# Reshaping a minibinder for a bacterial sugar transferase

The target is acetylglucosaminyldiphospho-UDP acetyl-beta-D-mannosaminyltransferase from Chloroflexota, or possibly one domain of it. The site is mostly helical, with a few loops, and mixes arginines with aromatic and aliphatic side chains.

Target sequence: MSATNTPERHSFLSVPVDDVTYNEALLWIEKKTQTRESCQICTVNPEFVIAAQNNYQFMSVLQRASLCLPDGQGLLWAAQLHGIPLRQRVAGSTLVDLLAKKAASKGWRLFFLGAGPGVANLAATNLRKKYPGLPKIHTMEGSPSDVDISSIVQCVRNSNPDILLVAFGAPTQDLWINRHLQDLDTPICIGVGGAFDFISGRTKRAPIIIQRFGFEWLHRLWTQPWRWKRMLALPLFAWRIISNHNSVIKTNLGP

The starting binder, with 64 residues and two helices: MPEIFKKLYKEFGEEFKENEEELKEKFKILVEIYKLDFKEDGEEFTEDDEEFLVFLFFLVIKNS

Folding the sequences together gives this model.
């Protein structure tokens, strides 16, 4: 990261990724909570990059994001292969924990939106146990559907949070944030995917019986179809990175 | 290294530019990346996942 507080932005198959560490991301966020300008943060991984190749709206949202976190070891590998510095994975789930820690000392108001029934609330409860002094975290299950939009926007604006964390899943969450960024009127909006599931402690495993009979991968295919997209994305990403000399390049910050 | 890797290389190996050891090294990199990401995300990358990744690896290479 340069001495100017502006992260160096790189392009991975046209998708922006910023060279920031956890500490640098936290400092950037802190500065933005002090302004009134609404910012969207995206947690970019190889799956995002592959998905954006076939989804113009998603590519546009990623390119317009105020900060694009390097949320995948595959991005670090690709940068190293092309001789471009990318120092650290900044995972959304770890960042949420660190934001809660910082919020306890800074008095930041957090808002957790999405995830399954009770998941966001349990995640918030766990974080408040872990970090004494953390202000009450507003939670809302909600959905990205048109029916819920007015109630969500009203609830978020009435709460006046410093940081809104949205767990509707990518690309839906990032498209939703972009569409409603002005109405949400929140300094920091972050798509966090499954971070609340991780923080709440709700990890799913196949039943022991299925594991014993060697059907676990069939069970995972049937019950966790999103896992297939993730597992296929990295080999595809790697192939695209190797096949194209300009697949990872530095870009100038701004105009 | 899953045993299916050697079997798939034996059946399709003449189609690839890289030799078996070069492909093994690339596959090991993918496995390491997944293990690191899954661990930080609170997920488990199992032996069954690694075996399935062999199929995906050769599928991508064969169609590239």
């Amino acid at each position: 990261m340069s001495a100017t507080n502006t992260p160096e932005r790189h392009s991975f198959l046209s998708v922006p990724v910023d060279d920031v560490t956890y500490n640098e991301a936290l400092l950037w966020i802190e500065k933005k909570t002090q302004t009134r300008e609404s910012c969207q943060i995206c947690t970019v991984n190889p799956e995002f990059v592959i998905a954006a190749q076939n989804n113009y709206q998603f590519m546009s949202v990623l390119q317009r994001a105020s900060l694009c976190l390097p949320d995948g070891q595959g991005l670090l590998w690709a940068a190293q292969l092309h001789g471009i510095p990318l120092r650290q994975r900044v995972a959304g789930s770890t960042l949420v924990d660190l934001l809660a820690k910082k919020a306890a000392s800074k008095g930041w108001r957090l808002f957790f939106l999405g995830a399954g029934p009770g998941v966001a609330n349990l995640a918030a409860t766990n974080l408040r146990k872990k970090y004494p002094g953390l202000p009450k975290i507003h939670t809302m299950e909600g959905s990205p559907s048109d029916v819920d939009i007015s109630s969500i926007v009203q609830c978020v604006r009435n709460s006046n949070p410093d940081i809104l964390l949205v767990a509707f899943g990518a690309p839906t969450q990032d498209l939703w944030i972009n569409r409603h960024l002005q109405d949400l009127d929140t300094p920091i909006c972050i798509g966090v995917g499954g971070a609340f599931d991780f923080i709440s402690g709700r990890t799913k495993r196949a039943p022991i019986i299925i594991q014993r009979f060697g059907f676990e991968w069939l069970h995972r295919l049937w019950t966790q179809p999103w896992r297939w997209k993730r597992m296929l994305a990295l080999p595809l990403f790697a192939w695209r990175i190797i096949s194209n000399h300009n697949s990872v390049i530095k870009t100038n910050l701004g105009p | 290294m899953p045993e299916i890797f050697k079997k798939l290389y034996k059946e399709f190996g003449e189609e690839f530019k890289e030799n078996e050891e070069e492909l093994k090294e690339k596959f090991k990199i993918l496995v390491e990346i997944y293990k690191l990401d899954f661990k930080e995300d609170g997920e488990e990358f199992t032996e069954d996942d690694e075996e399935f990744l062999v199929f995906l690896f050769f599928l991508v290479i064969k169609n590239s």

All structures and binding effects here are computed estimates, and only experiments could confirm them. Each trial makes one or more replacements in the binder, starting from the best design so far, and is compared with that design.

## Trial 1

Q: Binder P2, at the start of helix 1, has no steady contact with the target. What does P2->A do?

A: Predicted binding is about the same, and proline stays. The variant cannot be placed reliably on the target, so this says little about the position.

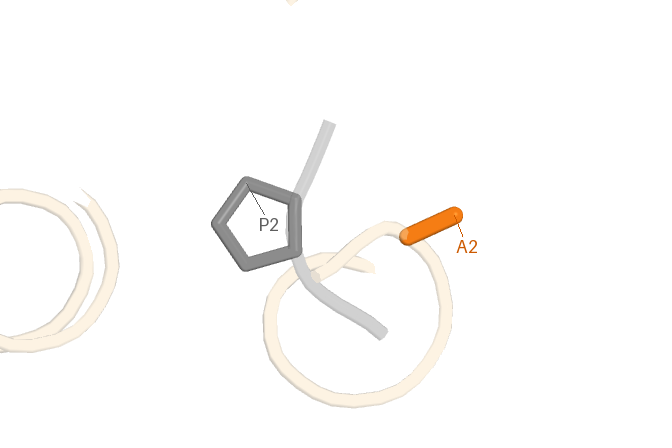
P2->A, with the old side chain gray and the new one orange; target residues, blue in other close-ups, are too distant to appear. Here and below, any dashes link polar atoms that lie close in one sampled model; a bond that most other predictions lack is treated as absent in the text.

## Trial 2

Q: In helix 1, binder E40 hydrogen-bonds to target Y22 and T94, forms a salt bridge with R89 and rests against A91. How does E40->T fare?

A: The variant is a poorer predicted binder and is set aside. Its pose is uncertain, but a short, neutral threonine probably cannot match glutamate's reach or its attraction to arginine.

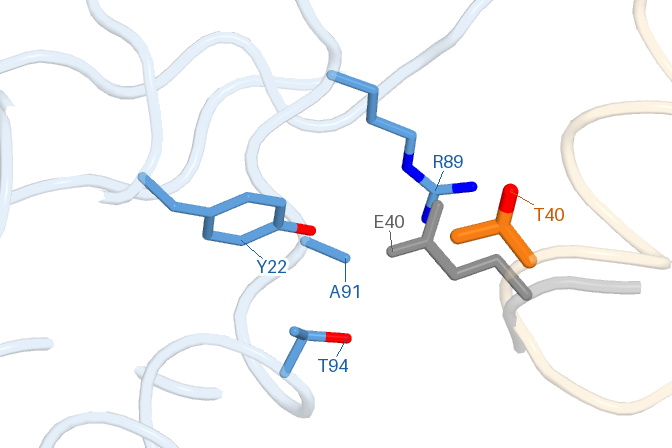
E40->T with target Y22, R89, A91 and T94.

## Trial 3

Q: Binder I29, in helix 1, lies against target W77. What happens with I29->W?

A: It outperforms the start by a wide margin in silico and becomes the best design so far. The tryptophan still meets target W77 and also reaches A238 and I242, so its broad ring probably buries more nonpolar surface.

Changes elsewhere may contribute: binder M1 and F5 gain contact with target W228, and F5 with target L221, although binder E44 loses its salt bridge to target R205.

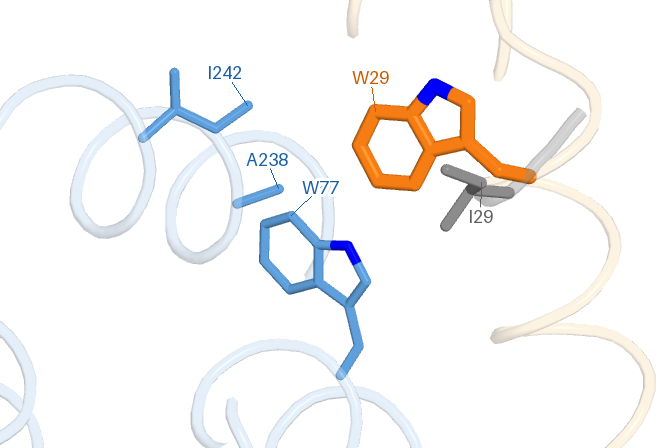
I29->W with target W77, A238 and I242.

## Trial 4

Q: Binder E40 bonds to target Y22, T94 and R89, while binder E44, in the loop between the helices, only grazes target R227. What comes of E40->R/E44->N?

A: The pair is computed to be highly unfavorable and is dropped. No dependable pose emerges. Placing a positive charge beside target R89 is a plausible cause, though the two replacements cannot be separated here.

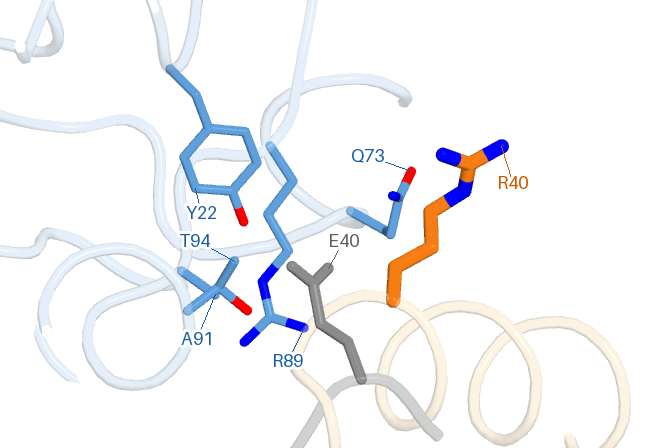
E40->R, overlaid on the earlier design's pose, with target Y22, Q73, R89, A91 and T94.

## Trial 5

Q: Binder Y34, in helix 1, hydrogen-bonds to the backbone of target R230 and touches R230, M231 and L234. Binder E40 has its polar links to target Y22, T94 and R89. What about Y34->E/E40->D?

A: This variant is expected to be a much weaker binder and is not kept. Its placement is unresolved. Aspartate keeps the charge but may be too short for E40's partners, though this trial alone cannot say which replacement is responsible.

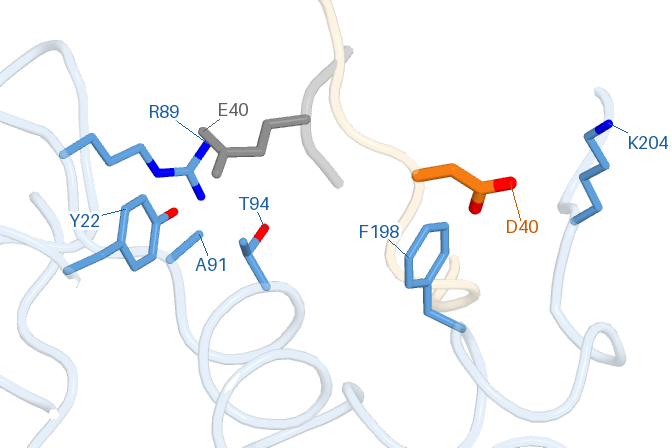
E40->D, overlaid on the earlier design's pose, with target Y22, R89, A91, T94, F198 and K204.

## Trial 6

Q: Binder E44 brushes target R227, and the binder's last residue, S64, sits against target W239. What is the effect of E44->F/S64->I?

A: The pair is expected to hurt binding and is discarded. F44 meets target A206 and makes a backbone hydrogen bond to R227, but I64 finds no lasting partner. Binder F5 also leaves target W228, and binder F16 and K17 leave target F215. These losses may outweigh the new loop contacts.

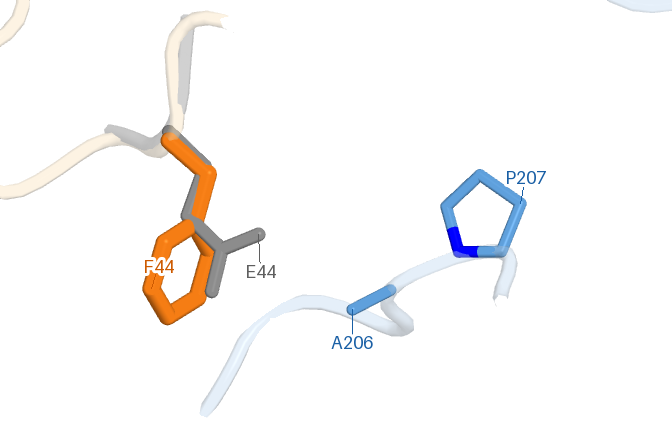
E44->F with target A206 and P207.

## Trial 7

Q: Binder E40 links target Y22, T94 and R89 while touching A91. How does E40->Y compare?

A: It underperforms badly in silico, so glutamate stays. Tyrosine leans on target R89, but the salt bridge and hydrogen bonds are gone, as are several contacts with target F215. A bulky neutral ring apparently cannot stand in for the carboxylate.

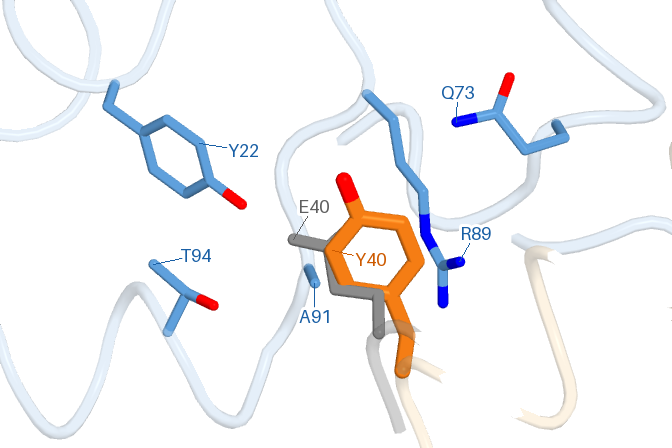
E40->Y with target Y22, Q73, R89, A91 and T94.

## Trial 8

Q: In helix 1, binder Y34 contacts target R230, M231 and L234, and binder L36 touches target Q73. What follows from Y34->M/L36->E?

A: The result is a far poorer predicted binder, and neither replacement is retained. There is no trustworthy pose to inspect. Methionine lacks tyrosine's hydrogen-bonding hydroxyl, and E36 adds negative charge near binder D37 and E40; either could matter.

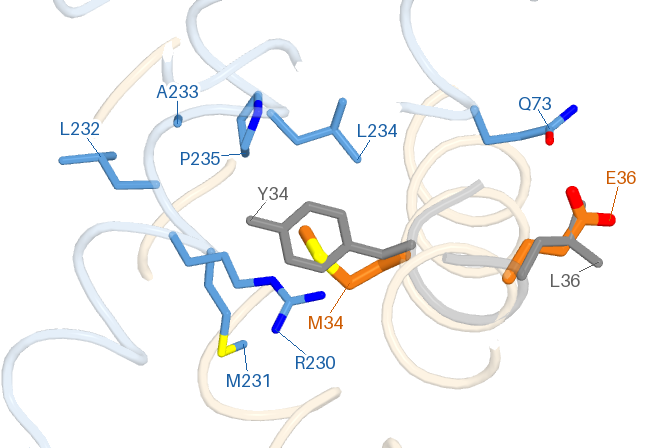
Y34->M/L36->E with target Q73 and R230 through P235.

## Trial 9

Q: At the binder's N-terminus, M1 rests on target W228. What does M1->R change?

A: The replacement is computed to be unfavorable, and methionine remains. Arginine only skims target W228, and binder F16 loses touch with target F215. A flexible nonpolar side chain probably fits this ring better than a charged one.

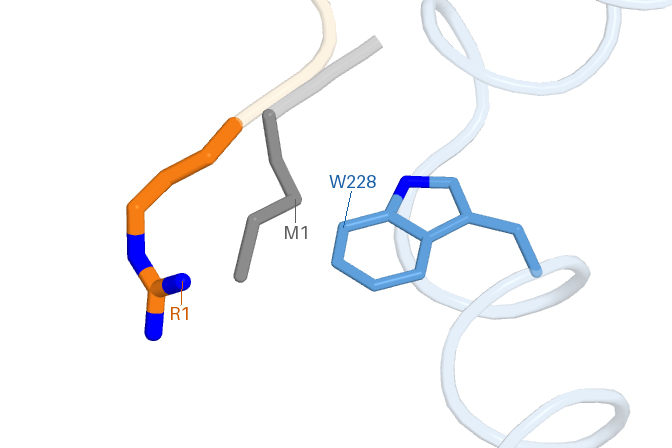
M1->R with target W228.

## Trial 10

Q: Binder E40 pairs with target R89 and bonds to Y22 and T94, while binder I61, in helix 2, contacts target W239. How does E40->R/I61->V turn out?

A: It is expected to hurt binding severely and is rejected. The binder has no clear position on the target. As in trial 4, charge reversal beside target R89 is the likely suspect, although the smaller valine may also lose packing.

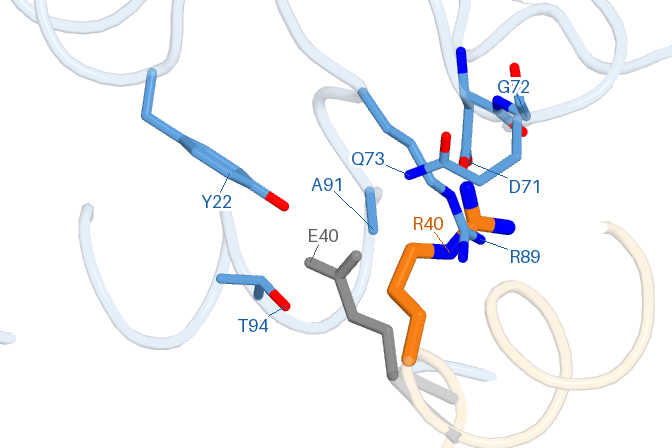
E40->R, overlaid on the earlier design's pose, with target residues including Y22, R89, A91 and T94.

## Trial 11

Q: Binder L36 touches target Q73, and binder F55, in helix 2, lies against target W217. What does L36->Q/F55->K bring?

A: The variant is expected to be a weaker binder and goes no further. Q36 still touches target Q73, but K55 makes no stable contact, and binder Y9, F16 and K17 all leave target F215. Lost packing on this aromatic patch may be the cost, despite new hydrogen bonds elsewhere.

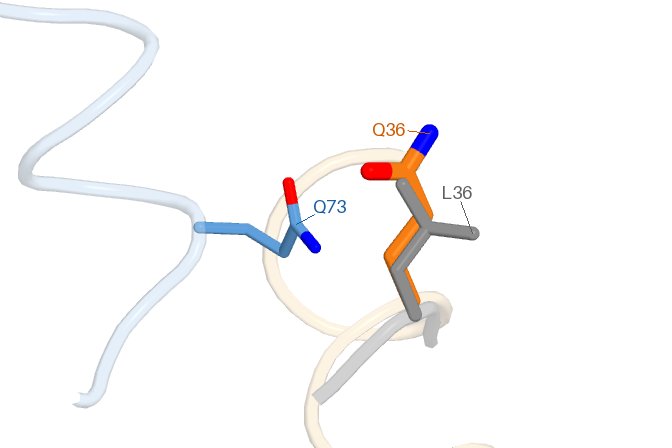
L36->Q with target Q73.

## Trial 12

Q: Binder Y34 hydrogen-bonds to the backbone of target R230, and binder D49, in helix 2, forms salt bridges with target R220 and R227. What happens with Y34->F/D49->R?

A: In silico, the pair underperforms by a large margin and is dropped. No reliable pose results. Arginine would plausibly repel the target arginines that aspartate attracts, but removing the tyrosine hydroxyl could contribute too.

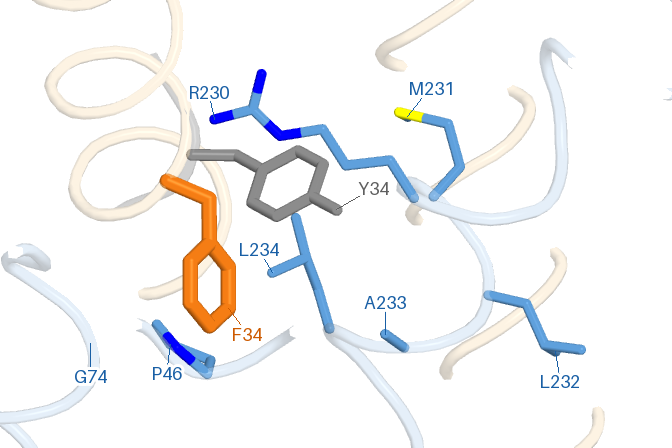
Y34->F with target P46, G74 and R230 through L234.

## Trial 13

Q: Binder F45, in the connecting loop, touches target M231, and binder E51, in helix 2, lies along target F215 and W217. Where does F45->P/E51->R lead?

A: The pair is computed to be roughly neutral, and the best design so far stands. Neither new residue holds a steady contact, and the binder shifts, with its F5 trading target L221 for W222. The contacts do not explain why the losses cost so little.

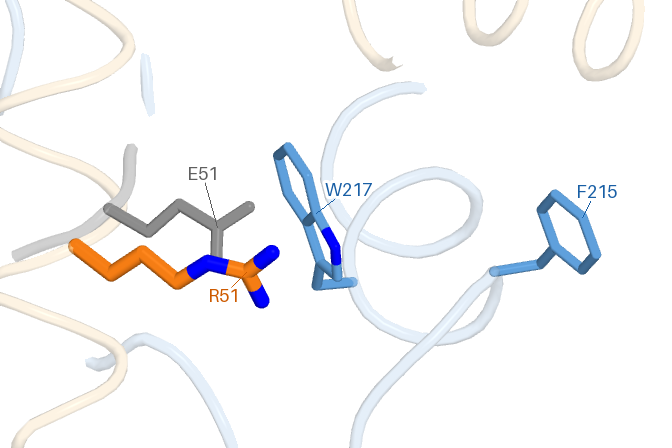
E51->R with target F215 and W217.

## Trial 14

Q: Binder F38, in helix 1, contacts target R230 and M231, while binder I61 sits on target W239. How does F38->Y/I61->F fare?

A: This is a better predicted binder, and both replacements are carried forward. Y38 only brushes target M231, whereas F61 spreads across target A238, W239 and I242. Wider hydrophobic coverage by F61 is the likelier explanation, though neither replacement is tested alone.

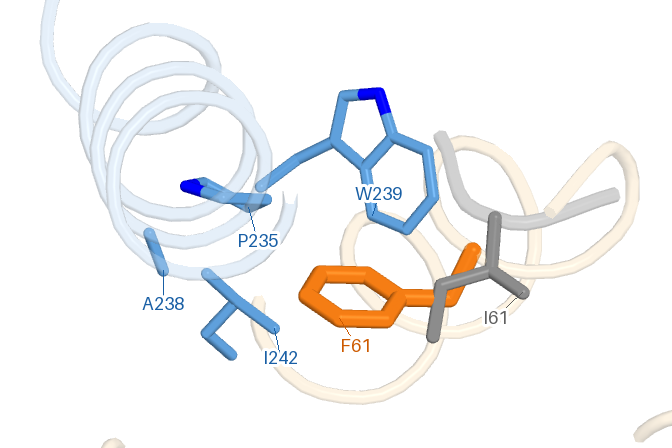
I61->F with target P235, A238, W239 and I242.

## Trial 15

Q: In helix 1, binder E14 has no regular target partner, and binder L30 nestles against target W77 and A238. What is the effect of E14->G/L30->F?

A: The combination is computed to be strongly unfavorable and is left behind. Its pose is in doubt. Glycine may loosen the helix, or phenylalanine may crowd a space that fits leucine.

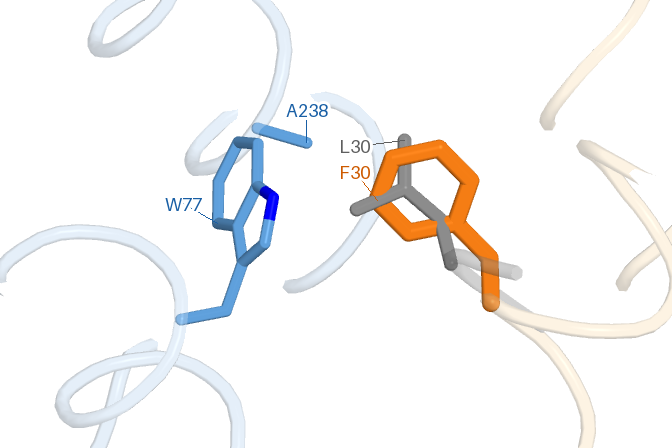
L30->F with target W77 and A238.

## Trial 16

Q: Binder I33, in helix 1, meets target Q73 and W77, and binder L56, in helix 2, meets target M231 and L232. What about I33->Y/L56->M?

A: A much weaker binder is expected, so both original residues stay. The variant has no well-defined placement. Tyrosine may be too large beside target Q73 and W77, and methionine may fit less snugly than leucine.

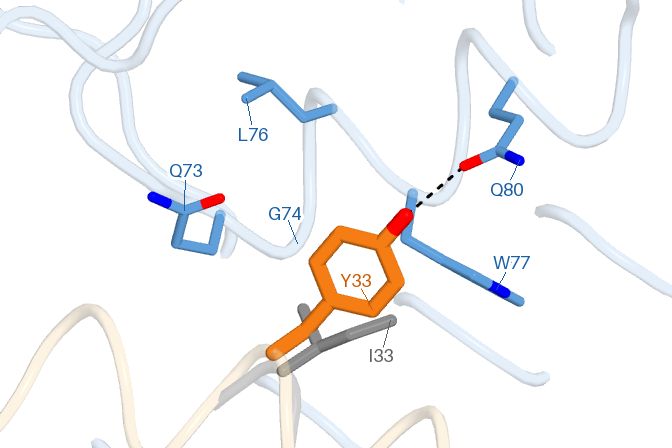
I33->Y with target Q73, G74, L76, W77 and Q80.

## Trial 17

Q: Binder E20, in helix 1, makes no persistent target contact. Binder Y34 now rests on target L234 and hydrogen-bonds to its backbone. What does E20->K/Y34->E do?

A: The pair is expected to help binding and is kept. E34 stays against target L234 and forms a salt bridge with R230, while K20 has no steady partner. Binder E43 and E44 gain salt bridges to target R227 and R205, respectively.

Better charge pairing may explain the gain, though an indirect effect of K20 is possible. Y34->E also appears in trial 5, which points toward E40->D as the problem there, although the surrounding design differs.

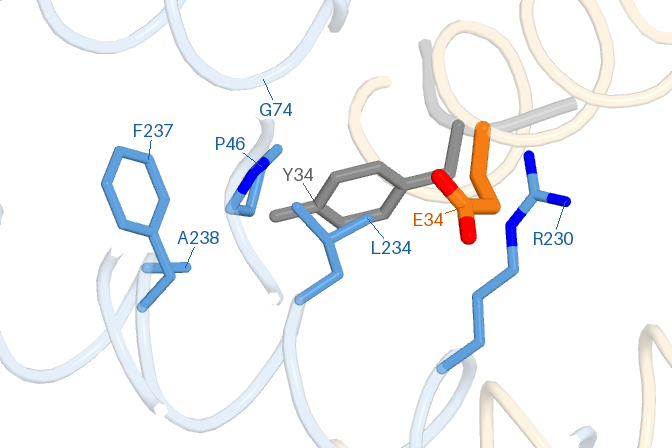
Y34->E with target P46, G74, R230, L234, F237 and A238.

## The final design

The best design overall comes from trial 17 and carries E20->K/I29->W/Y34->E/F38->Y/I61->F. It is a far better predicted binder than the start, with a confidently modelled interface.

Final sequence: MPEIFKKLYKEFGEEFKENKEELKEKFKWLVEIEKLDYKEDGEEFTEDDEEFLVFLFFLVFKNS

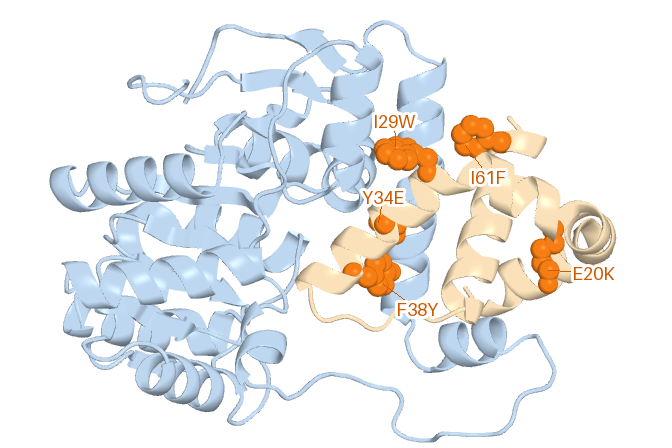
The final complex, with the target pale blue, the binder pale orange and side chains that differ from the start as orange spheres.

## What this target wants from a binder

The predictions favor acidic side chains facing the target's arginines. Binder D37, E40 and D41 pair with target R89; binder E34 and D41 with target R230; and binder E43, E44 and D49 with the cluster of target R205, R220 and R227. The evidence is firmest for glutamate at binder position 40, which also reaches target Y22 and T94. Every variant that replaces it underperforms in silico.

They also favor nonpolar side chains over the target's hydrophobic helices. Binder L30 and I33 cover target W77, while binder F52, L53, L56, F57, V60 and F61 line the target face from M231 to I242. Binder M1 and F55 rest on target W228 and W217, respectively. Tryptophan at binder position 29 gives the only predicted gain traced to a single replacement, although it is not among the final model's steady contacts.

The predictions argue against replacing binder E40 or putting arginine at position 1. More tentatively, since these changes come in pairs, they discourage positive charge at binder positions 49 and 55 and aromatic bulk at 30 and 33.